Student: The target is thioredoxin, with this sequence: MSSTVELTKENFDQTVTENEFVLIDFWASWCGPCRQFAPVYEKAAEENPDLVFGKIDTEAQPELAQAFGIQSIPTLMIVRDQVAVFAQPGALPEAALTDVIGQARKLDMDEVRKSVAEQQAQQGE

The starting minibinder is: SEEMERLIKDFIEAFIEYMRDMNKAANELRRARRRKRRSGGRARRRYARLEREVLDYMRSLRRAHREYADYFQREAARLEQ

Computed backbone of the complex, before any changes:
Amino acid sequence: MSSTVELTKENFDQTVTENEFVLIDFWASWCGPCRQFAPVYEKAAEENPDLVFGKIDTEAQPELAQAFGIQSIPTLMIVRDQVAVFAQPGALPEAALTDVIGQARKLDMDEVRKSVAEQQAQQGE
Amino acid sequence: SEEMERLIKDFIEAFIEYMRDMNKAANELRRARRRKRRSGGRARRRYARLEREVLDYMRSLRRAHREYADYFQREAARLEQ
Repeated sequence: MSSTVELTKENFDQTVTENEFVLIDFWASWCGPCRQFAPVYEKAAEENPDLVFGKIDTEAQPELAQAFGIQSIPTLMIVRDQVAVFAQPGALPEAALTDVIGQARKLDMDEVRKSVAEQQAQQGE
Repeated sequence: SEEMERLIKDFIEAFIEYMRDMNKAANELRRARRRKRRSGGRARRRYARLEREVLDYMRSLRRAHREYADYFQREAARLEQ
């Protein structure tokens, strides 16, 4: 059974609302580097069962890819508390993905959300 | 490694700053477009110029972050060797 979740325009909002830490792999079947990244991503999902590992098939979900401005694949994105905290085009090696996850876990999300809220209040004036 | 951990931490912090700056610019763009729609004559031309300046600034933010993202990829690959 796969440890990853297919994300679609129908379930995306619920997934990121209900889960505090969501990774997203933007991929397509024609993409060679995506196929090379897939087993690395899937192993990370098995090793981090407390996190949600989503996959977006950009061929099936072009509206989602467009909404996030995806210009190349694979792209790894991390969403914590509905805030994108990481987005990087390119396949990551296993050790780099592990370290990215570790650093993302260490983020002070109260400070991150506070920074975003302060910016929005300034803009609303 | 410590180098890799620091590289990733710095990139995540830079990414969050980039998103903040883009959001601020997007709000300024929205404001400039609203004022342009509500204006005529010289005022409209002034807000159209502001709109173009904000768009140029947003392009510069994206380019700078793209260059940093490219640097991050090269350094991450080097450190994995």

Tutor: Every structure and binding effect we discuss is predicted by computation, not measured at the bench.

Student: What does the binder mutation F15L do in the first round?

Tutor: It is expected to hurt. The binder's Phe15, on helix 1, lies against target strand residues Ala84, Val85, Phe86 and Ala87. With leucine, no reliable binding arrangement emerges, perhaps because this nonpolar patch needs a broad ring to cover it. The parent sequence, our best so far, changes only when a round improves on it.

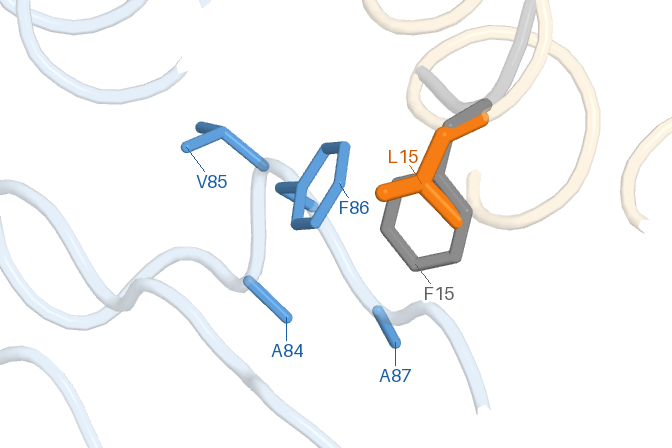
F15L overlaid on the parent's pose, with the old side chain gray, the new one orange and target residues Ala84 to Ala87 blue. Throughout, dashed lines are the polar contacts of just the one model drawn; a bond that most other predictions lack is treated as absent in the text.

Student: What about I8D, I12W and I16M together?

Tutor: Predicted affinity falls. In the parent, these helix 1 isoleucines cover target residues including Val100, Phe86 and Leu107; the variant has no dependable pose. Aspartate might repel the target's Asp99 and tryptophan might crowd the interface, but their effects aren't separated.

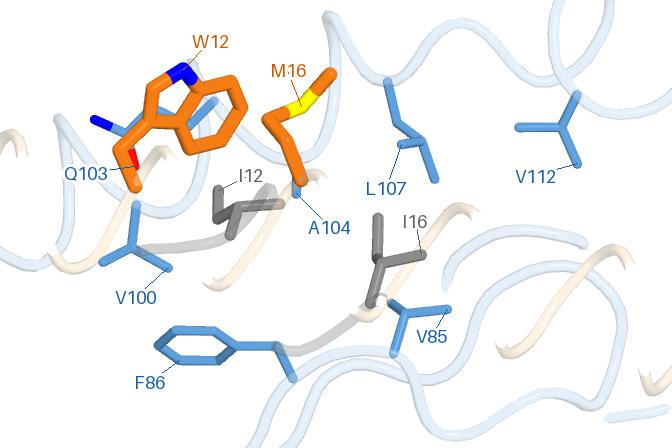
I12W and I16M near target Val85, Phe86, Leu107 and Val112.

Student: And K9N alone?

Tutor: That variant is predicted to bind more weakly, and its placement is uncertain. The binder's Lys9 only grazes target Gln103, so the contacts don't explain the loss.

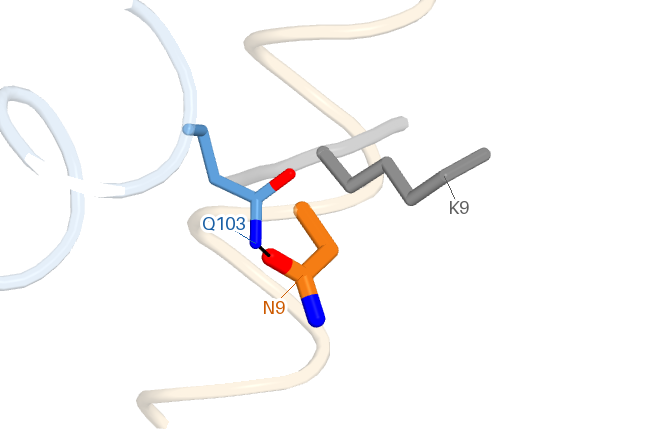
K9N beside target Gln103.

Student: How does I16F fare?

Tutor: It is computed to be unfavorable. The binder's Ile16 nestles among target Val85, Leu107 and Val112, whereas the variant finds no convincing fit. Phenylalanine is also hydrophobic, so its size or shape may be the problem.

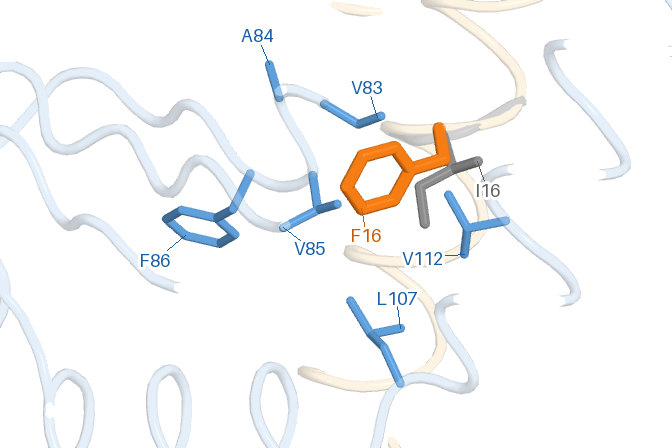
I16F overlaid on the parent's pose, near target Val85, Leu107 and Val112.

Student: What happens with A69Q, on helix 2?

Tutor: The modelled interface improves, and A69Q joins the parent sequence. The binder's Ala69 hydrogen-bonds to target Gln88 through its backbone. Glutamine keeps that bond, rests against Gln88 and adds a hydrogen bond to the backbone of target Ala87. Its longer, polar side chain apparently reaches a partner that alanine cannot.

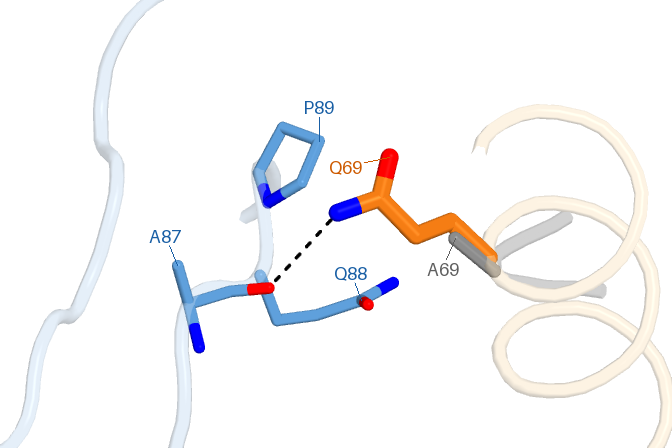
A69Q with target Ala87, Gln88 and Pro89.

Student: And I8V, back on helix 1?

Tutor: Predicted affinity rises sharply, so it is kept. Valine, one carbon smaller, touches the same target residues: Asp99, Val100 and Gln103. Nearby, binder Met4 and Lys9 now meet target Ala95 and Gln103, while some contacts farther along disappear, including binder Ile16 with target Val85. The smaller side chain may let this end of the helix settle closer.

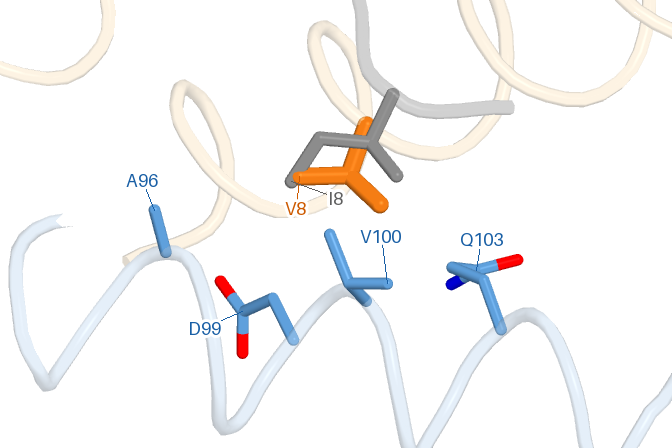
I8V among target Ala96, Asp99, Val100 and Gln103.

Student: What comes of F15V, A26D and N27S?

Tutor: The modelled interface deteriorates severely, leaving no trustworthy pose. In the parent, Phe15 covers the target strand, Asn27 engages target Gln119 and Gln123, and Ala26 has no steady partner. Losing the ring is a plausible cause, given F15L, though the other mutations may contribute.

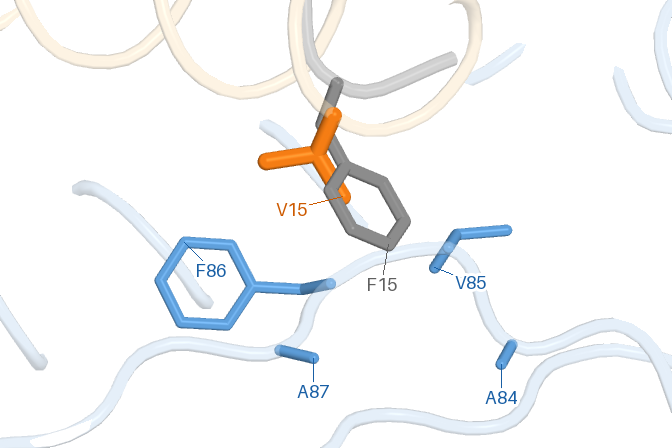
F15V against target Ala84, Val85, Phe86 and Ala87.

Student: What does F72M do?

Tutor: It is expected to hurt. Both side chains lean on target Gln88 from helix 2, but with methionine, binder Phe11 loses contact with Gln88, and binder Gln73 loses its hydrogen bonds to Gln88 and the backbone of target Ala91. The rigid ring may hold its neighbors in place.

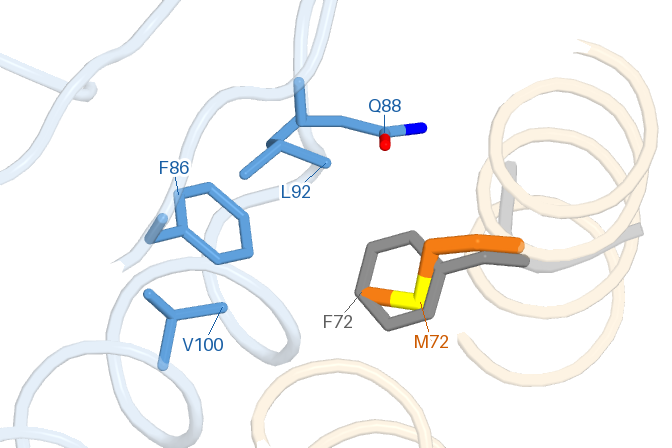
F72M near target Phe86, Gln88, Leu92 and Val100.

Student: How about K9R, F72W and E80R?

Tutor: Predicted affinity falls steeply, and the binder cannot be placed with confidence. The parent's Lys9 touches target Gln103, its Phe72 touches Gln88, and its Glu80 sits on Pro93 and Ala95, hydrogen-bonding to the latter's backbone. Every replacement is bulkier, and E80R puts positive charge near the start of a target helix, where it is generally unwelcome. None can be blamed individually.

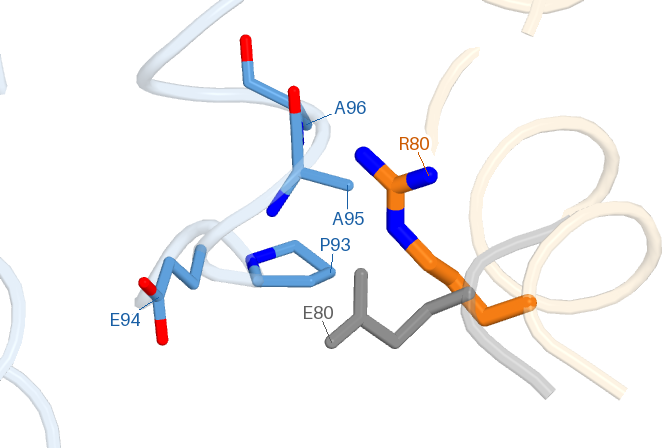
E80R overlaid on the parent's pose, near target Pro93 to Ala96.

Student: And I12D, Q69S and Q73L?

Tutor: They are computed to be strongly unfavorable, with no clear docking. The binder's Ile12 ordinarily meets target Phe86, Gln103 and Leu107, where burying a charge is probably costly. Replacing binder Gln69 and Gln73 also removes side chains that bond to the target's backbone, so several causes are possible.

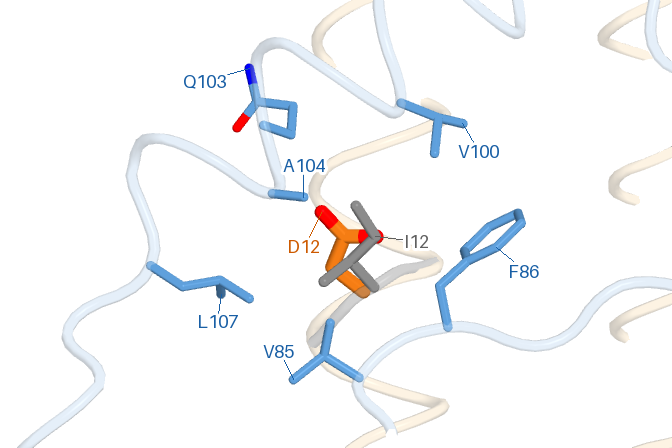
I12D overlaid on the parent's pose, near target Phe86, Gln103 and Leu107.

Student: What does N23M change?

Tutor: Predicted affinity stays about level, so the parent sequence stands. Like asparagine, methionine reaches from helix 1 to target Gln119. Binder Ile16 regains target Val85, and binder Arg34 bonds to the backbone of target Glu125, without evident benefit.

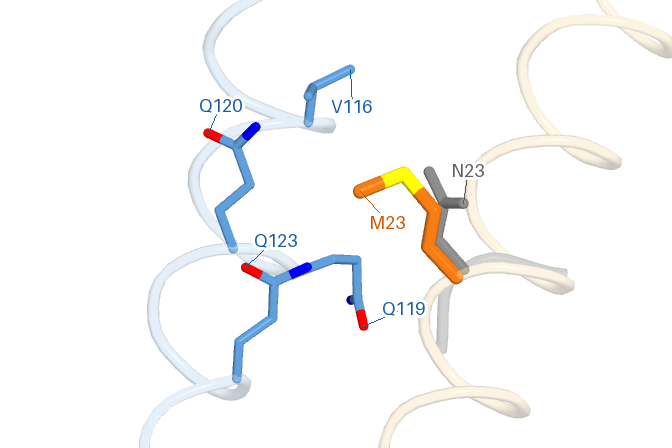
N23M near target Val116, Gln119, Gln120 and Gln123.

Student: And R20L, a helical turn away?

Tutor: It is computed to be roughly neutral and isn't kept. The binder's Arg20 touches target Ser115. Leucine also reaches target Val116 and bonds through its backbone to Gln119, a reminder that extra contacts need not raise predicted affinity.

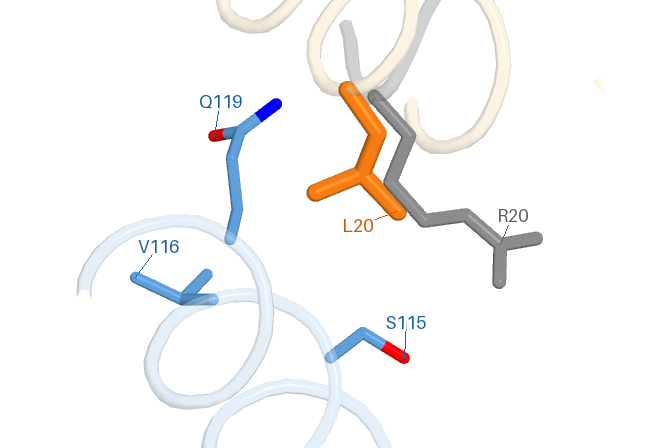
R20L beside target Ser115, Val116 and Gln119.

Student: What about E5Y, R30H and Q73T?

Tutor: This variant is predicted to bind much more weakly. Binder Tyr5 removes a negative charge near target Asp99 and contacts Gln103, which looks helpful. However, binder His30 loses arginine's faint contact with target Gln123 and Glu125, and binder Thr73 still bonds to target Gln88 but no longer to Ala91. Threonine may be too short, though this round doesn't isolate it.

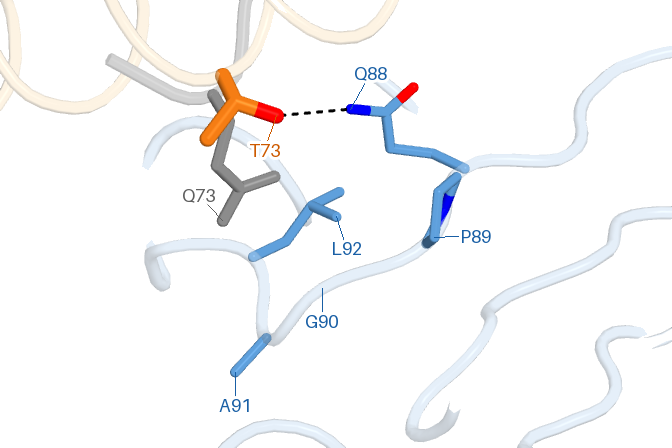
Q73T alongside target Gln88 to Leu92.

Student: How do F15V, I16V and E80F turn out?

Tutor: They are expected to hurt badly, and no credible pose remains. The valines shrink side chains that cover the target's strand and Leu107, while phenylalanine cannot make glutamate's hydrogen bond to target Ala95. Lost nonpolar packing would fit the earlier Phe15 replacements, but that is an inference.

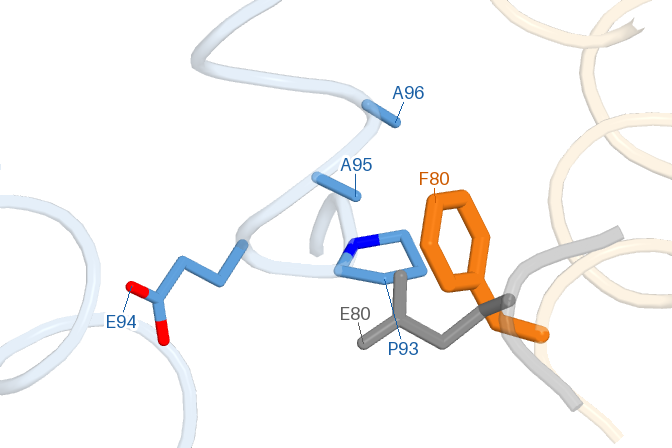
E80F near target Pro93, Glu94, Ala95 and Ala96.

Student: What happens with F11Y, R20L and E80A?

Tutor: Predicted affinity rises, and all three enter the parent sequence. On helix 1, Tyr11 retains phenylalanine's packing against target Phe86 and Gln88, adding hydrogen bonds to Gln88 and the Ala87 backbone. Binder Leu20 spreads across target Ser115, Val116 and Gln119. Binder Ala80 keeps target Pro93 but gives up Ala95, and binder Gln73 loses its bond to Gln88. Since R20L alone is neutral, tyrosine's hydroxyl is an attractive explanation, although E80A may matter too.

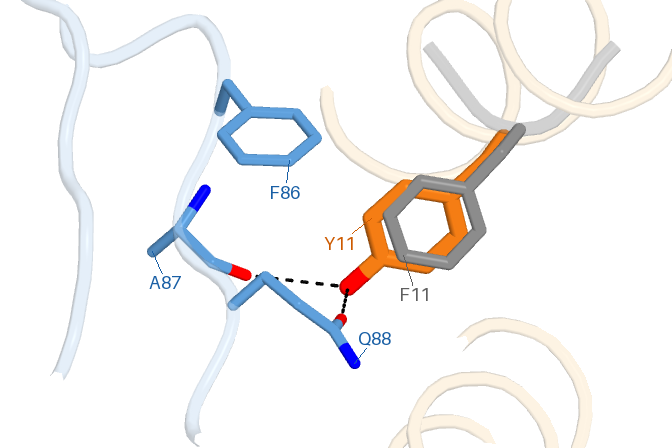
F11Y with target Phe86, Ala87 and Gln88.

Student: What if L20A follows?

Tutor: The modelled interface is about as good as before, so leucine stays. Alanine still touches target Val116 but lets go of Ser115 and Gln119, while binder Ile16 picks up target Val112. With arginine, leucine and alanine faring similarly, binder position 20 seems tolerant.

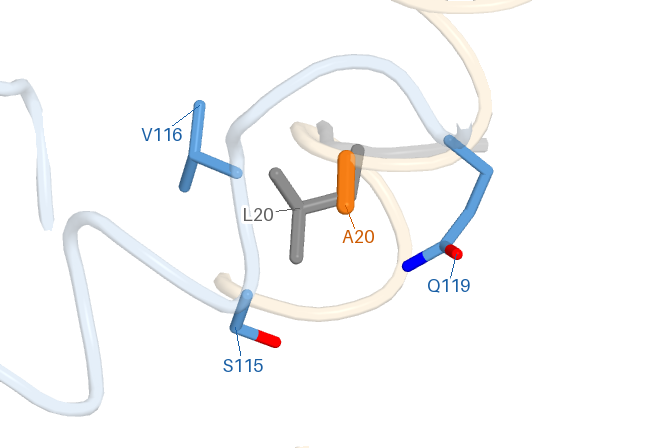
L20A beside target Ser115, Val116 and Gln119.

Student: And N23M, E28K and A77E?

Tutor: The combination is predicted to bind more tightly and is carried forward. Binder Met23 and Glu77 turn glancing contacts into packing against target Gln119 and Pro93, respectively. Binder Asn27 gains a hydrogen bond to the Gln119 backbone, while Leu20 loses its bond to that residue. Binder position 28 has no steady partner before or after. N23M alone is neutral in an earlier parent, so the gain may come from the other mutations or the new context.

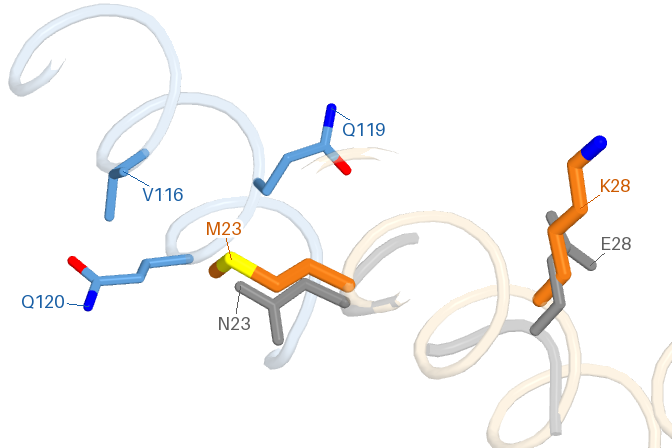
N23M and E28K with target Val116, Gln119 and Gln120.

Student: Which design is best overall?

Tutor: That one, carrying I8V, F11Y, R20L, N23M, E28K, A69Q, A77E and E80A. Its modelled interface is confident and greatly improved over the start. Its sequence is: SEEMERLVKDYIEAFIEYMLDMMKAANKLRRARRRKRRSGGRARRRYARLEREVLDYMRSLRRAHREYQDYFQREAERLAQ

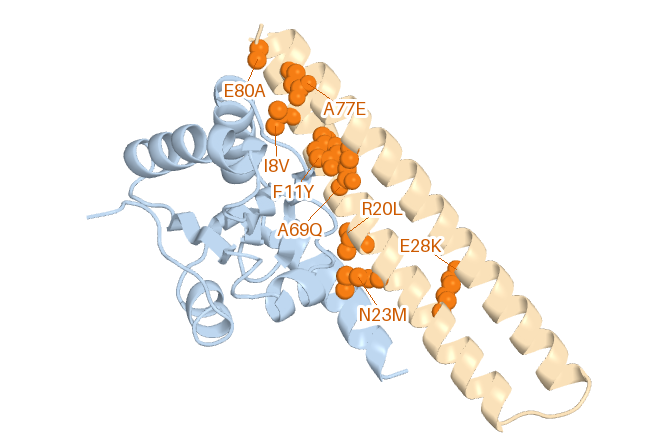
The final complex, with the target pale blue, the binder pale orange and side chains that differ from the start as orange spheres.

Student: So what does this target want from a binder?

Tutor: The predictions favor a closely fitted nonpolar face on helix 1: a small Val8 against target Val100, Ile12 and Ile16 around target Leu107, and an aromatic Phe15 over target Val85 to Ala87. Beside it, they favor hydrogen bonds from binder Tyr11, Gln69 and Gln73 to the target's Ala87 to Ala91 stretch, with the binder's Phe72 ring against target Gln88. Binder position 20 is permissive, and Met23, Lys28, Glu77 and Ala80, like Tyr11, are favored only as parts of combinations.

They argue against removing the binder's rings at 15 or 72, or placing phenylalanine at 16 or asparagine at 9. More tentatively, since the evidence comes from combined mutations, they discourage negative charge at 8 or 12 and a shorter side chain at 73.